Scientist: What stands out in this phosphopantetheine-binding protein from Pseudomonadota is the serine just after a Gly-Gly-Asn loop, where such proteins typically carry their cofactor.
The target: MTHDEVELSPLVAEIKNLLKENDVRLSDNFIELGGNSLLAMAIVEKLQRCNGIKIDLAQLLSKQIGEVKLSFFKQLDAE
The starting antibody Fv: VH: EVQLQESGPSLVKPSQTLSLTCSVTGDSSNIEVWSWIRKFPGNKLEYMGYILYSGTAGYHPSLKSRISITRDTSKNQHYLQLSSVTTEDTATYYCANLPPEYWGEGTLVTVSA VL: DIVLTQSPATLSVTPGDSVSLSCRASQSVLKNLHWYQQKSHESPRLLIKYASTLESGIPSRFSGSGSGTDFTLSINSVETEDFGMYFCQQDLTIPLTFGGGTKLEIK

The predicted pose of the binder on its target:
Amino acid sequence: MTHDEVELSPLVAEIKNLLKENDVRLSDNFIELGGNSLLAMAIVEKLQRCNGIKIDLAQLLSKQIGEVKLSFFKQLDAE
Amino acid sequence: EVQLQESGPSLVKPSQTLSLTCSVTGDSSNIEVWSWIRKFPGNKLEYMGYILYSGTAGYHPSLKSRISITRDTSKNQHYLQLSSVTTEDTATYYCANLPPEYWGEGTLVTVSA
Amino acid sequence: DIVLTQSPATLSVTPGDSVSLSCRASQSVLKNLHWYQQKSHESPRLLIKYASTLESGIPSRFSGSGSGTDFTLSINSVETEDFGMYFCQQDLTIPLTFGGGTKLEIK
């Protein structure tokens, strides 16, 4: 994954927006960047609403940002 | 760019329900969490609770039995209701985003017989 | 609940002095600690976010440091407009909590 692809991903973009942080890396943890469970819930809801993307709240709170799995609604229905 | 304004009664009698409105103007498209905060006489601040864009709300444990935070996205408004008030609920009430970067002007609510 | 203890409760200074205000958390809040200023008859104003990041539009004489449980707000060369209340606030753990405040007043 290139730096440009990381910078444009909806998850990374929203983390930058909510935390007002320009330096967000795939190896970072959302909580260690200054996130919290409340902002994580807001990210999950916004990505679903605006991008049709589902992410797992527990993964966002515990994993490196690059390890958080993203899936689409249509993909979730097939599962 | 975002402006918040609280409105509602400035005087409420004990045992009544305090009802306040937060009106949001300007570009709030990047704001996903809205907060209610109050400042007591003596300069103590208390975070009362929040509401997400989805309508999911959460409350300070000490207020959980008496508080309700709701929203109307079509009016770009958020609402605070605090039931069974006492004189100890006298405070200046603020709405804000989260983290609280944008604050309303605040509205003093006095609870008095 | 995470208790934030601010000290001193009141700090009397002459314009031009440099000062430091303390905020101590009862347990680690990592870097999720923010500083606010509130002048008489005004709403709180965010000064420092995430322990050390200066909010846009805030004068560079303000700075923040610390992590975990011990945090400091510093004002280099206090100006007359700086007098008022200063609060720290944590948002790592719900319920979100504020410190009791430090009053910065003119000597």

Colleague: All structures and binding effects here are computed, and none is measured. Numbering runs sequentially along each chain. Antibody residues are marked heavy or light; unmarked ones are the target's.

Scientist: What happens with heavy Tyr50Phe, heavy Leu52Ile and light Asn32Phe? The originals touch, respectively, Leu38, Met41 and the Gly34–Gly35 backbone.

Colleague: The trial ranks far worse, with no reliable placement. Phenylalanine cannot make light Asn32's hydrogen bonds, though any of the changes could be responsible.

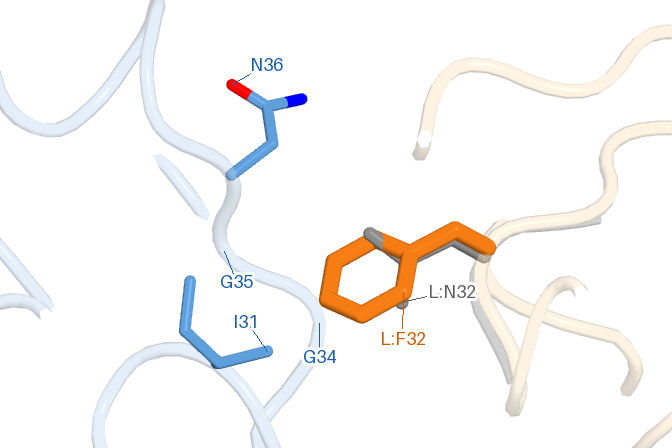
Light Asn32Phe, overlaid on the earlier pose near Gly34 and Gly35, with the old side chain gray, the new orange and target residues blue. Dashes in these pictures mark polar contacts in a single prediction; the text counts only contacts that most of the models share.

Scientist: Heavy Tyr53 lies against Arg49, and light Asp91's backbone bonds to Asn36. What about heavy Tyr53Met with light Asp91Ser?

Colleague: That is a better predicted binder and becomes the incumbent. The methionine only grazes Arg49, the backbone bond survives, and light Ile94 reaches Leu38. That added nonpolar contact may help.

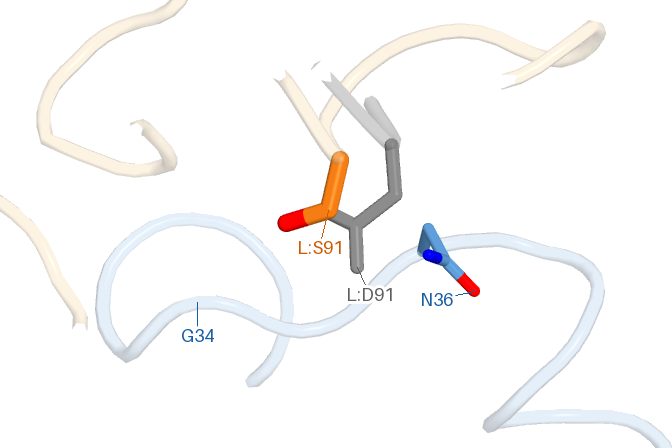
Light Asp91Ser beside Gly34 and Asn36.

Scientist: Next are heavy Leu52Pro, light Leu30Tyr and light Tyr50Leu. Heavy Leu52 covers Met41 and Ala42, light Leu30 brushes Ile31 and Glu32, and light Tyr50 meets Leu19 and Gly34.

Colleague: Binding is far less likely, by the model, and no dependable pose emerges. Proline may distort its loop, or losing the tyrosine may remove needed packing.

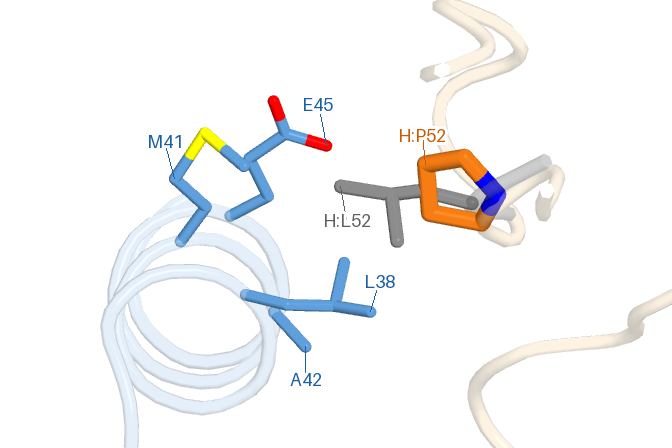
Heavy Leu52Pro, overlaid on the earlier pose near Met41 and Ala42.

Scientist: And heavy Asn30Ser, light Leu30Gly and light Asn32Ile? Heavy Asn30's backbone bonds to Asn17, light Leu30 skims Ile31, and light Asn32 bonds to Gly35's backbone.

Colleague: This ranks far worse, with the placement uncertain. Once more light 32 loses its polar group, a plausible but unisolated cause.

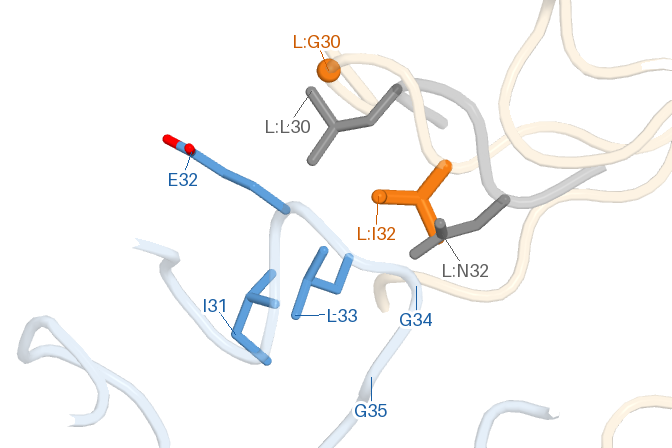
Light Asn32Ile and Leu30Gly along Ile31 to Gly35.

Scientist: Heavy Leu98 rests on Leu38, and light Ser91's backbone holds Asn36. How do heavy Leu98Ala and light Ser91Asp fare?

Colleague: They are expected to reduce affinity. Alanine still touches Leu38, and aspartate adds bonds to Asn36 and Ser37, but the pose shifts. Heavy Asn30 loses its bond to Asn17 and heavy Glu32 its salt bridge to Arg49, perhaps outweighing the gains.

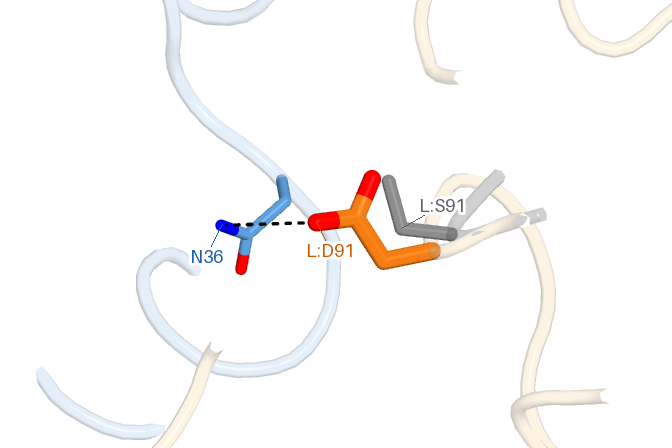
Light Ser91Asp at Asn36, with the old binder overlaid on the new pose.

Scientist: Suppose light Ser91Asp comes with heavy Leu98Asn and heavy Thr56Ser, where the threonine bonds to Glu45?

Colleague: That is a poorer predicted binder. The Glu45 bond stays and both other new residues bond to Asn36, yet the same Asn17 and Arg49 links disappear. A polar group may also suit greasy Leu38 badly.

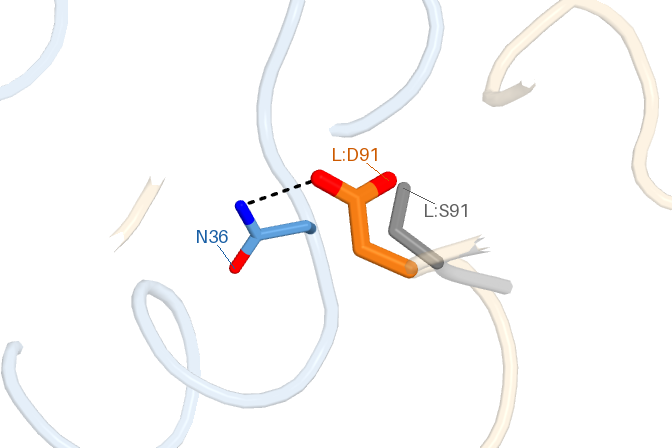
Light Ser91Asp at Asn36, with the old binder superposed on the new pose.

Scientist: What about heavy Asn30Gln alone, at the backbone bond to Asn17?

Colleague: It ranks about the same, so the incumbent stays. The bond persists, presumably because it needs only the main chain.

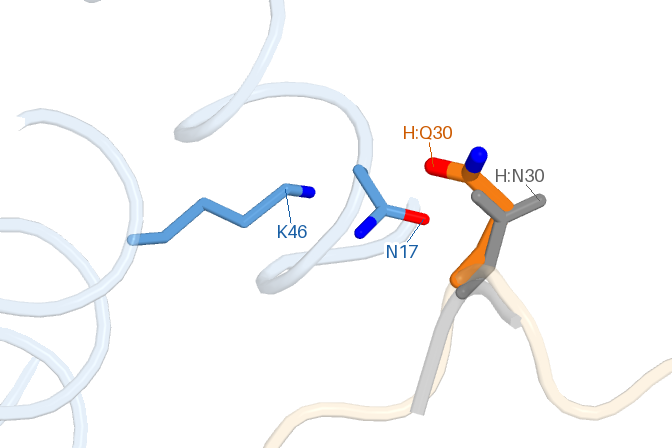
Heavy Asn30Gln near Asn17 and Lys46.

Scientist: Now take heavy Leu98Val, at the Leu38 contact, with light Leu92Phe and Leu96Phe. Both light leucines graze Asn36, and light Leu92 also brushes Ile31 and Gly35.

Colleague: Together they are expected to enhance affinity, and all carry forward. Valine keeps Leu38, light Phe92 remains peripheral, and light Phe96 presses on Asn36 and Leu38. The larger ring may fill a gap, though it isn't tested alone.

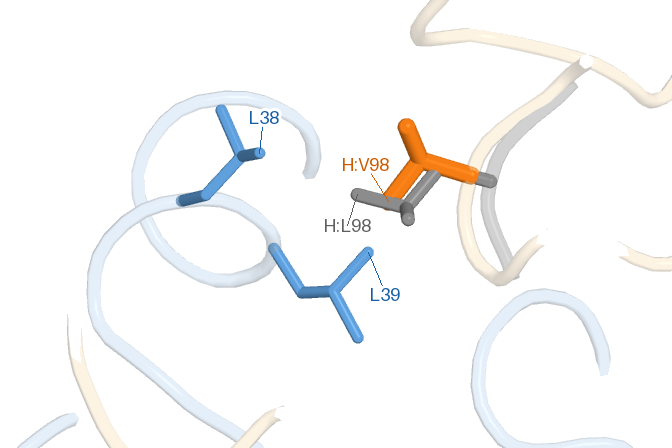
Heavy Leu98Val beside Leu38 and Leu39.

Scientist: Light Leu30 now sits against Ile31, and light Asn32 contacts Gly34 and Gly35. What do light Leu30Ile and Asn32Gln do?

Colleague: The pair ranks worse. Glutamine adds a bond to Ile31's backbone, but isoleucine hardly reaches Ile31. Lost packing, or the cost of ordering a flexible glutamine, could explain it.

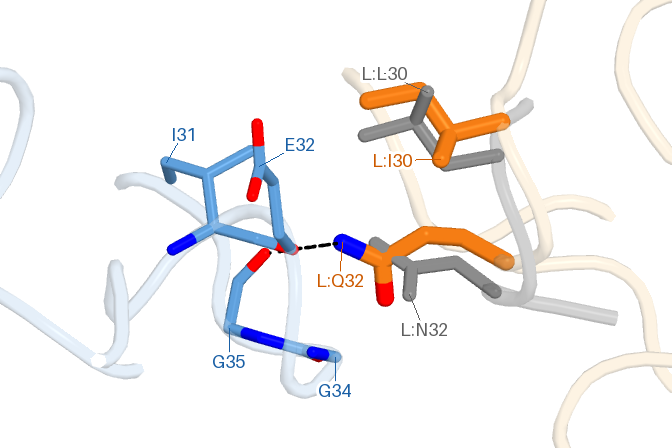
Light Asn32Gln and Leu30Ile near Ile31, Gly34 and Gly35.

Scientist: And light Asn32His by itself, at that same glycine contact?

Colleague: It is more likely to bind, by the model, and becomes the incumbent. Histidine bonds to the backbones of Ile31 and Gly35 while lying on Gly34. Glutamine makes those bonds too, so the compact, rigid ring may matter.

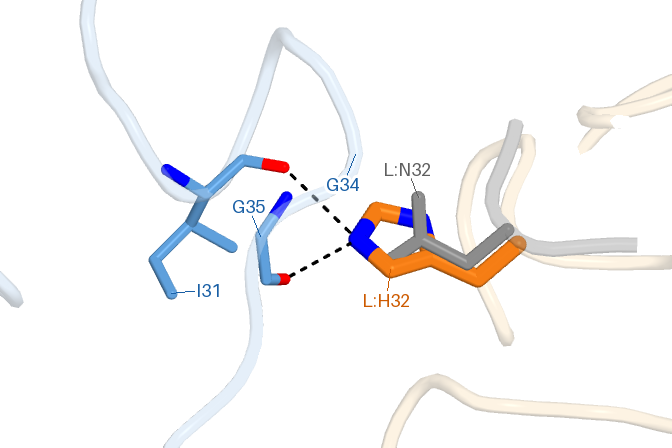
Light Asn32His with Ile31, Gly34 and Gly35.

Scientist: What if light His32Tyr replaces that ring, alongside heavy Leu52His, where leucine covers Met41, Ala42 and Glu45?

Colleague: The result is a far poorer predicted binder, without a trustworthy pose. Tyrosine may be too long for the loop, or histidine too polar for the helix patch.

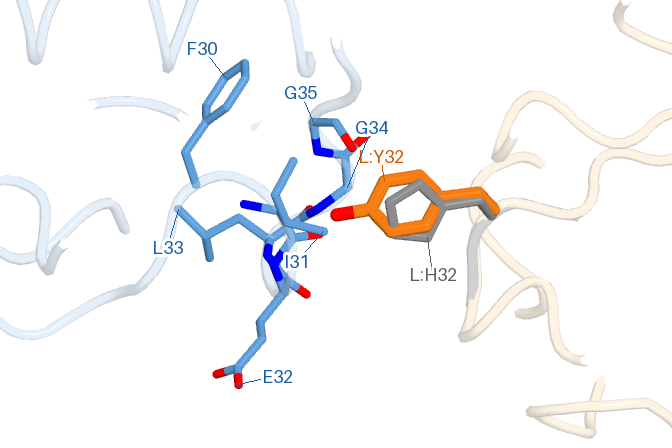
Light His32Tyr, overlaid on the earlier pose along Phe30 to Gly35.

Scientist: Consider heavy Tyr50Asn, heavy Ser54Met and light Ser91Asp. The tyrosine touches Leu38 and Met41, heavy Ser54 bonds to Glu45, and light Ser91 to Asn36.

Colleague: This trial ranks better, giving a new incumbent. Asparagine keeps Leu38, aspartate keeps the backbone bond, and heavy Pro99 gains Leu39. Methionine bonds to Glu45 through its backbone and lies along Glu45 and Arg49, whose long stems may offer useful packing. Light Asp91 evidently isn't ruled out by its earlier trials.

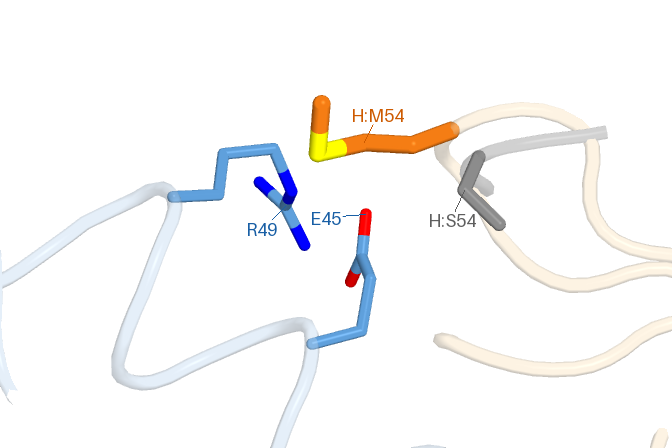
Heavy Ser54Met beside Glu45 and Arg49.

Scientist: How about heavy Pro99Ile, light Asp91Glu and light Phe96Val, at the Leu39, Asn36 and Leu38 contacts respectively?

Colleague: They are expected to reduce affinity sharply. Glutamate adds a bond to Asn36, but isoleucine has no stable contact, valine scarcely reaches Leu38, and heavy Asn30 leaves Asn17. Loosening the grip on both leucines probably hurts.

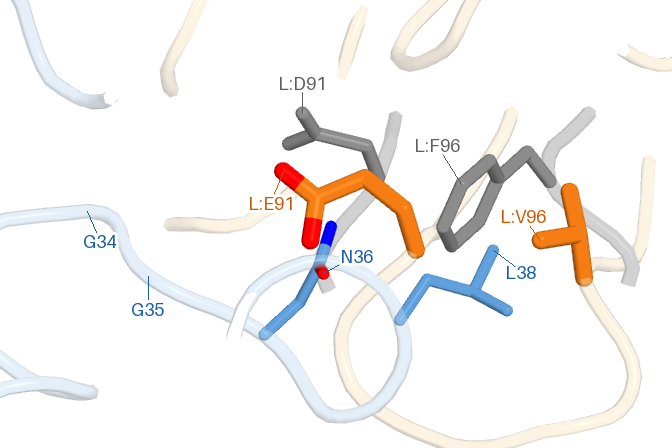
Light Asp91Glu and Phe96Val near Asn36 and Leu38.

Scientist: Light Leu30 only brushes Ile31 now. What does light Leu30Tyr do alone?

Colleague: It ranks worse. Tyrosine finds no lasting contact, although heavy Glu101 gains a salt bridge to Lys20. So small a contact loss doesn't fully explain the drop.

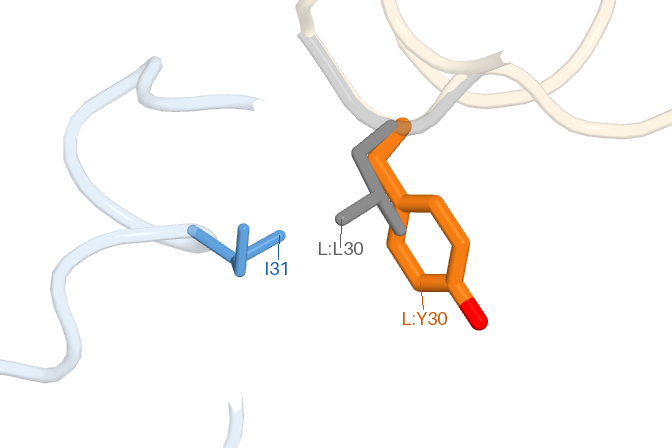
Light Leu30Tyr near Ile31.

Scientist: And heavy Pro99Leu, light Tyr50Val and light Ile94Pro? The originals rest on Leu39, lie on Gly34 and graze Ser37.

Colleague: Binding becomes much less likely, by the model. The light replacements keep their contacts, but heavy Leu99 loses Leu39, and light Lys31 stops packing on Leu33. Proline may be what shapes the heavy loop to reach Leu39.

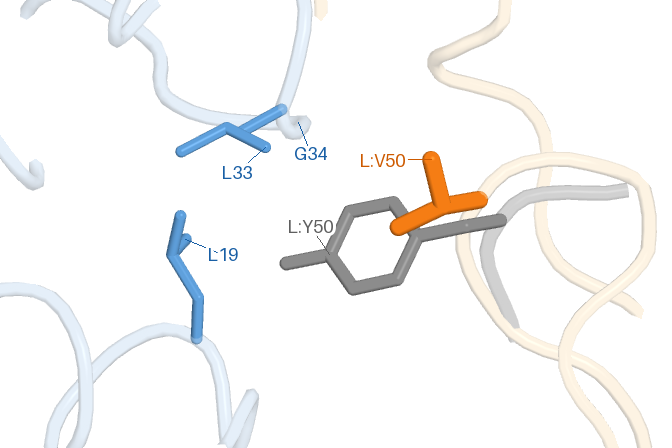
Light Tyr50Val near Leu19, Leu33 and Gly34.

Scientist: What about light Tyr50Thr and Asp91Leu, at the Gly34 packing and the Asn36 backbone bond?

Colleague: That is a much poorer predicted binder. Leucine keeps the bond, but threonine only skims Leu33 and Gly34. Glycine's exposed backbone may want a broad ring, and leucine may fit poorly beside polar Asn36.

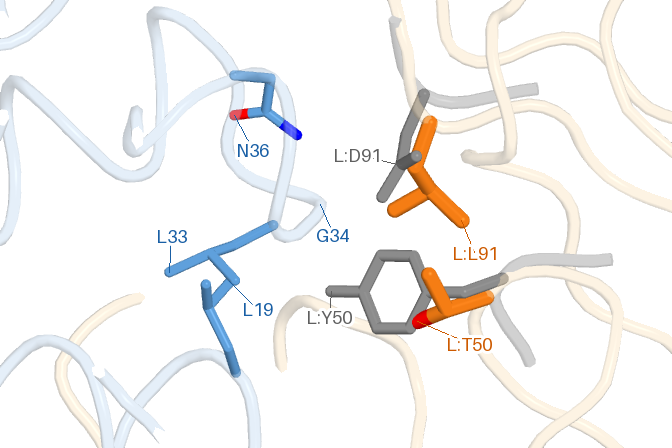
Light Tyr50Thr and Asp91Leu near Gly34 and Asn36.

Scientist: Which design comes out best overall?

Colleague: The incumbent from the trial with heavy Ser54Met, which ranks far better than the start and has a confidently predicted interface. It carries heavy Tyr50Asn, Tyr53Met, Ser54Met and Leu98Val, plus light Asn32His, Leu92Phe and Leu96Phe. Light 91 is back to aspartate.
Its sequence: VH: EVQLQESGPSLVKPSQTLSLTCSVTGDSSNIEVWSWIRKFPGNKLEYMGNILMMGTAGYHPSLKSRISITRDTSKNQHYLQLSSVTTEDTATYYCANVPPEYWGEGTLVTVSA VL: DIVLTQSPATLSVTPGDSVSLSCRASQSVLKHLHWYQQKSHESPRLLIKYASTLESGIPSRFSGSGSGTDFTLSINSVETEDFGMYFCQQDFTIPFTFGGGTKLEIK

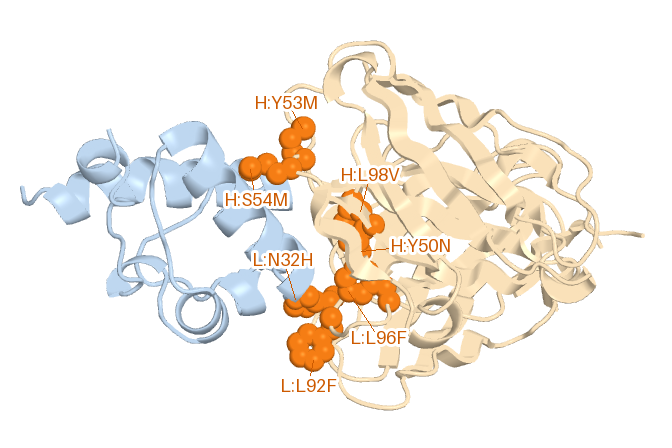
The final complex, target pale blue and binder pale orange, with side chains that differ from the start as orange spheres.

Scientist: So what does this target want?

Colleague: At the glycine loop, the predictions favor histidine at light 32, bonding to exposed backbone, with tyrosine at light 50 and leucine at light 30. Around Leu38 and Leu39, they favor nonpolar cover from light Phe96, heavy Val33 and heavy Pro99. Along the helix, heavy Leu52 covers Met41 and Ala42, heavy Met53 and Met54 lie against Arg49, and acidic heavy Glu32 pairs with Lys46 and Arg49. Heavy 30 and light 91 bond through their backbones, with asparagine or glutamine tolerated at the former and aspartate or serine at the latter.

The predictions disfavor designs that put a greasy or oversized residue at light 32, shrink light Tyr50, replace heavy Leu52 or Pro99, or trade the Asn17 and Arg49 links for extra bonds to Asn36. Those warnings come from combined changes, so they are inferences. Only light His32's predicted benefit and light Tyr30's predicted cost are isolated.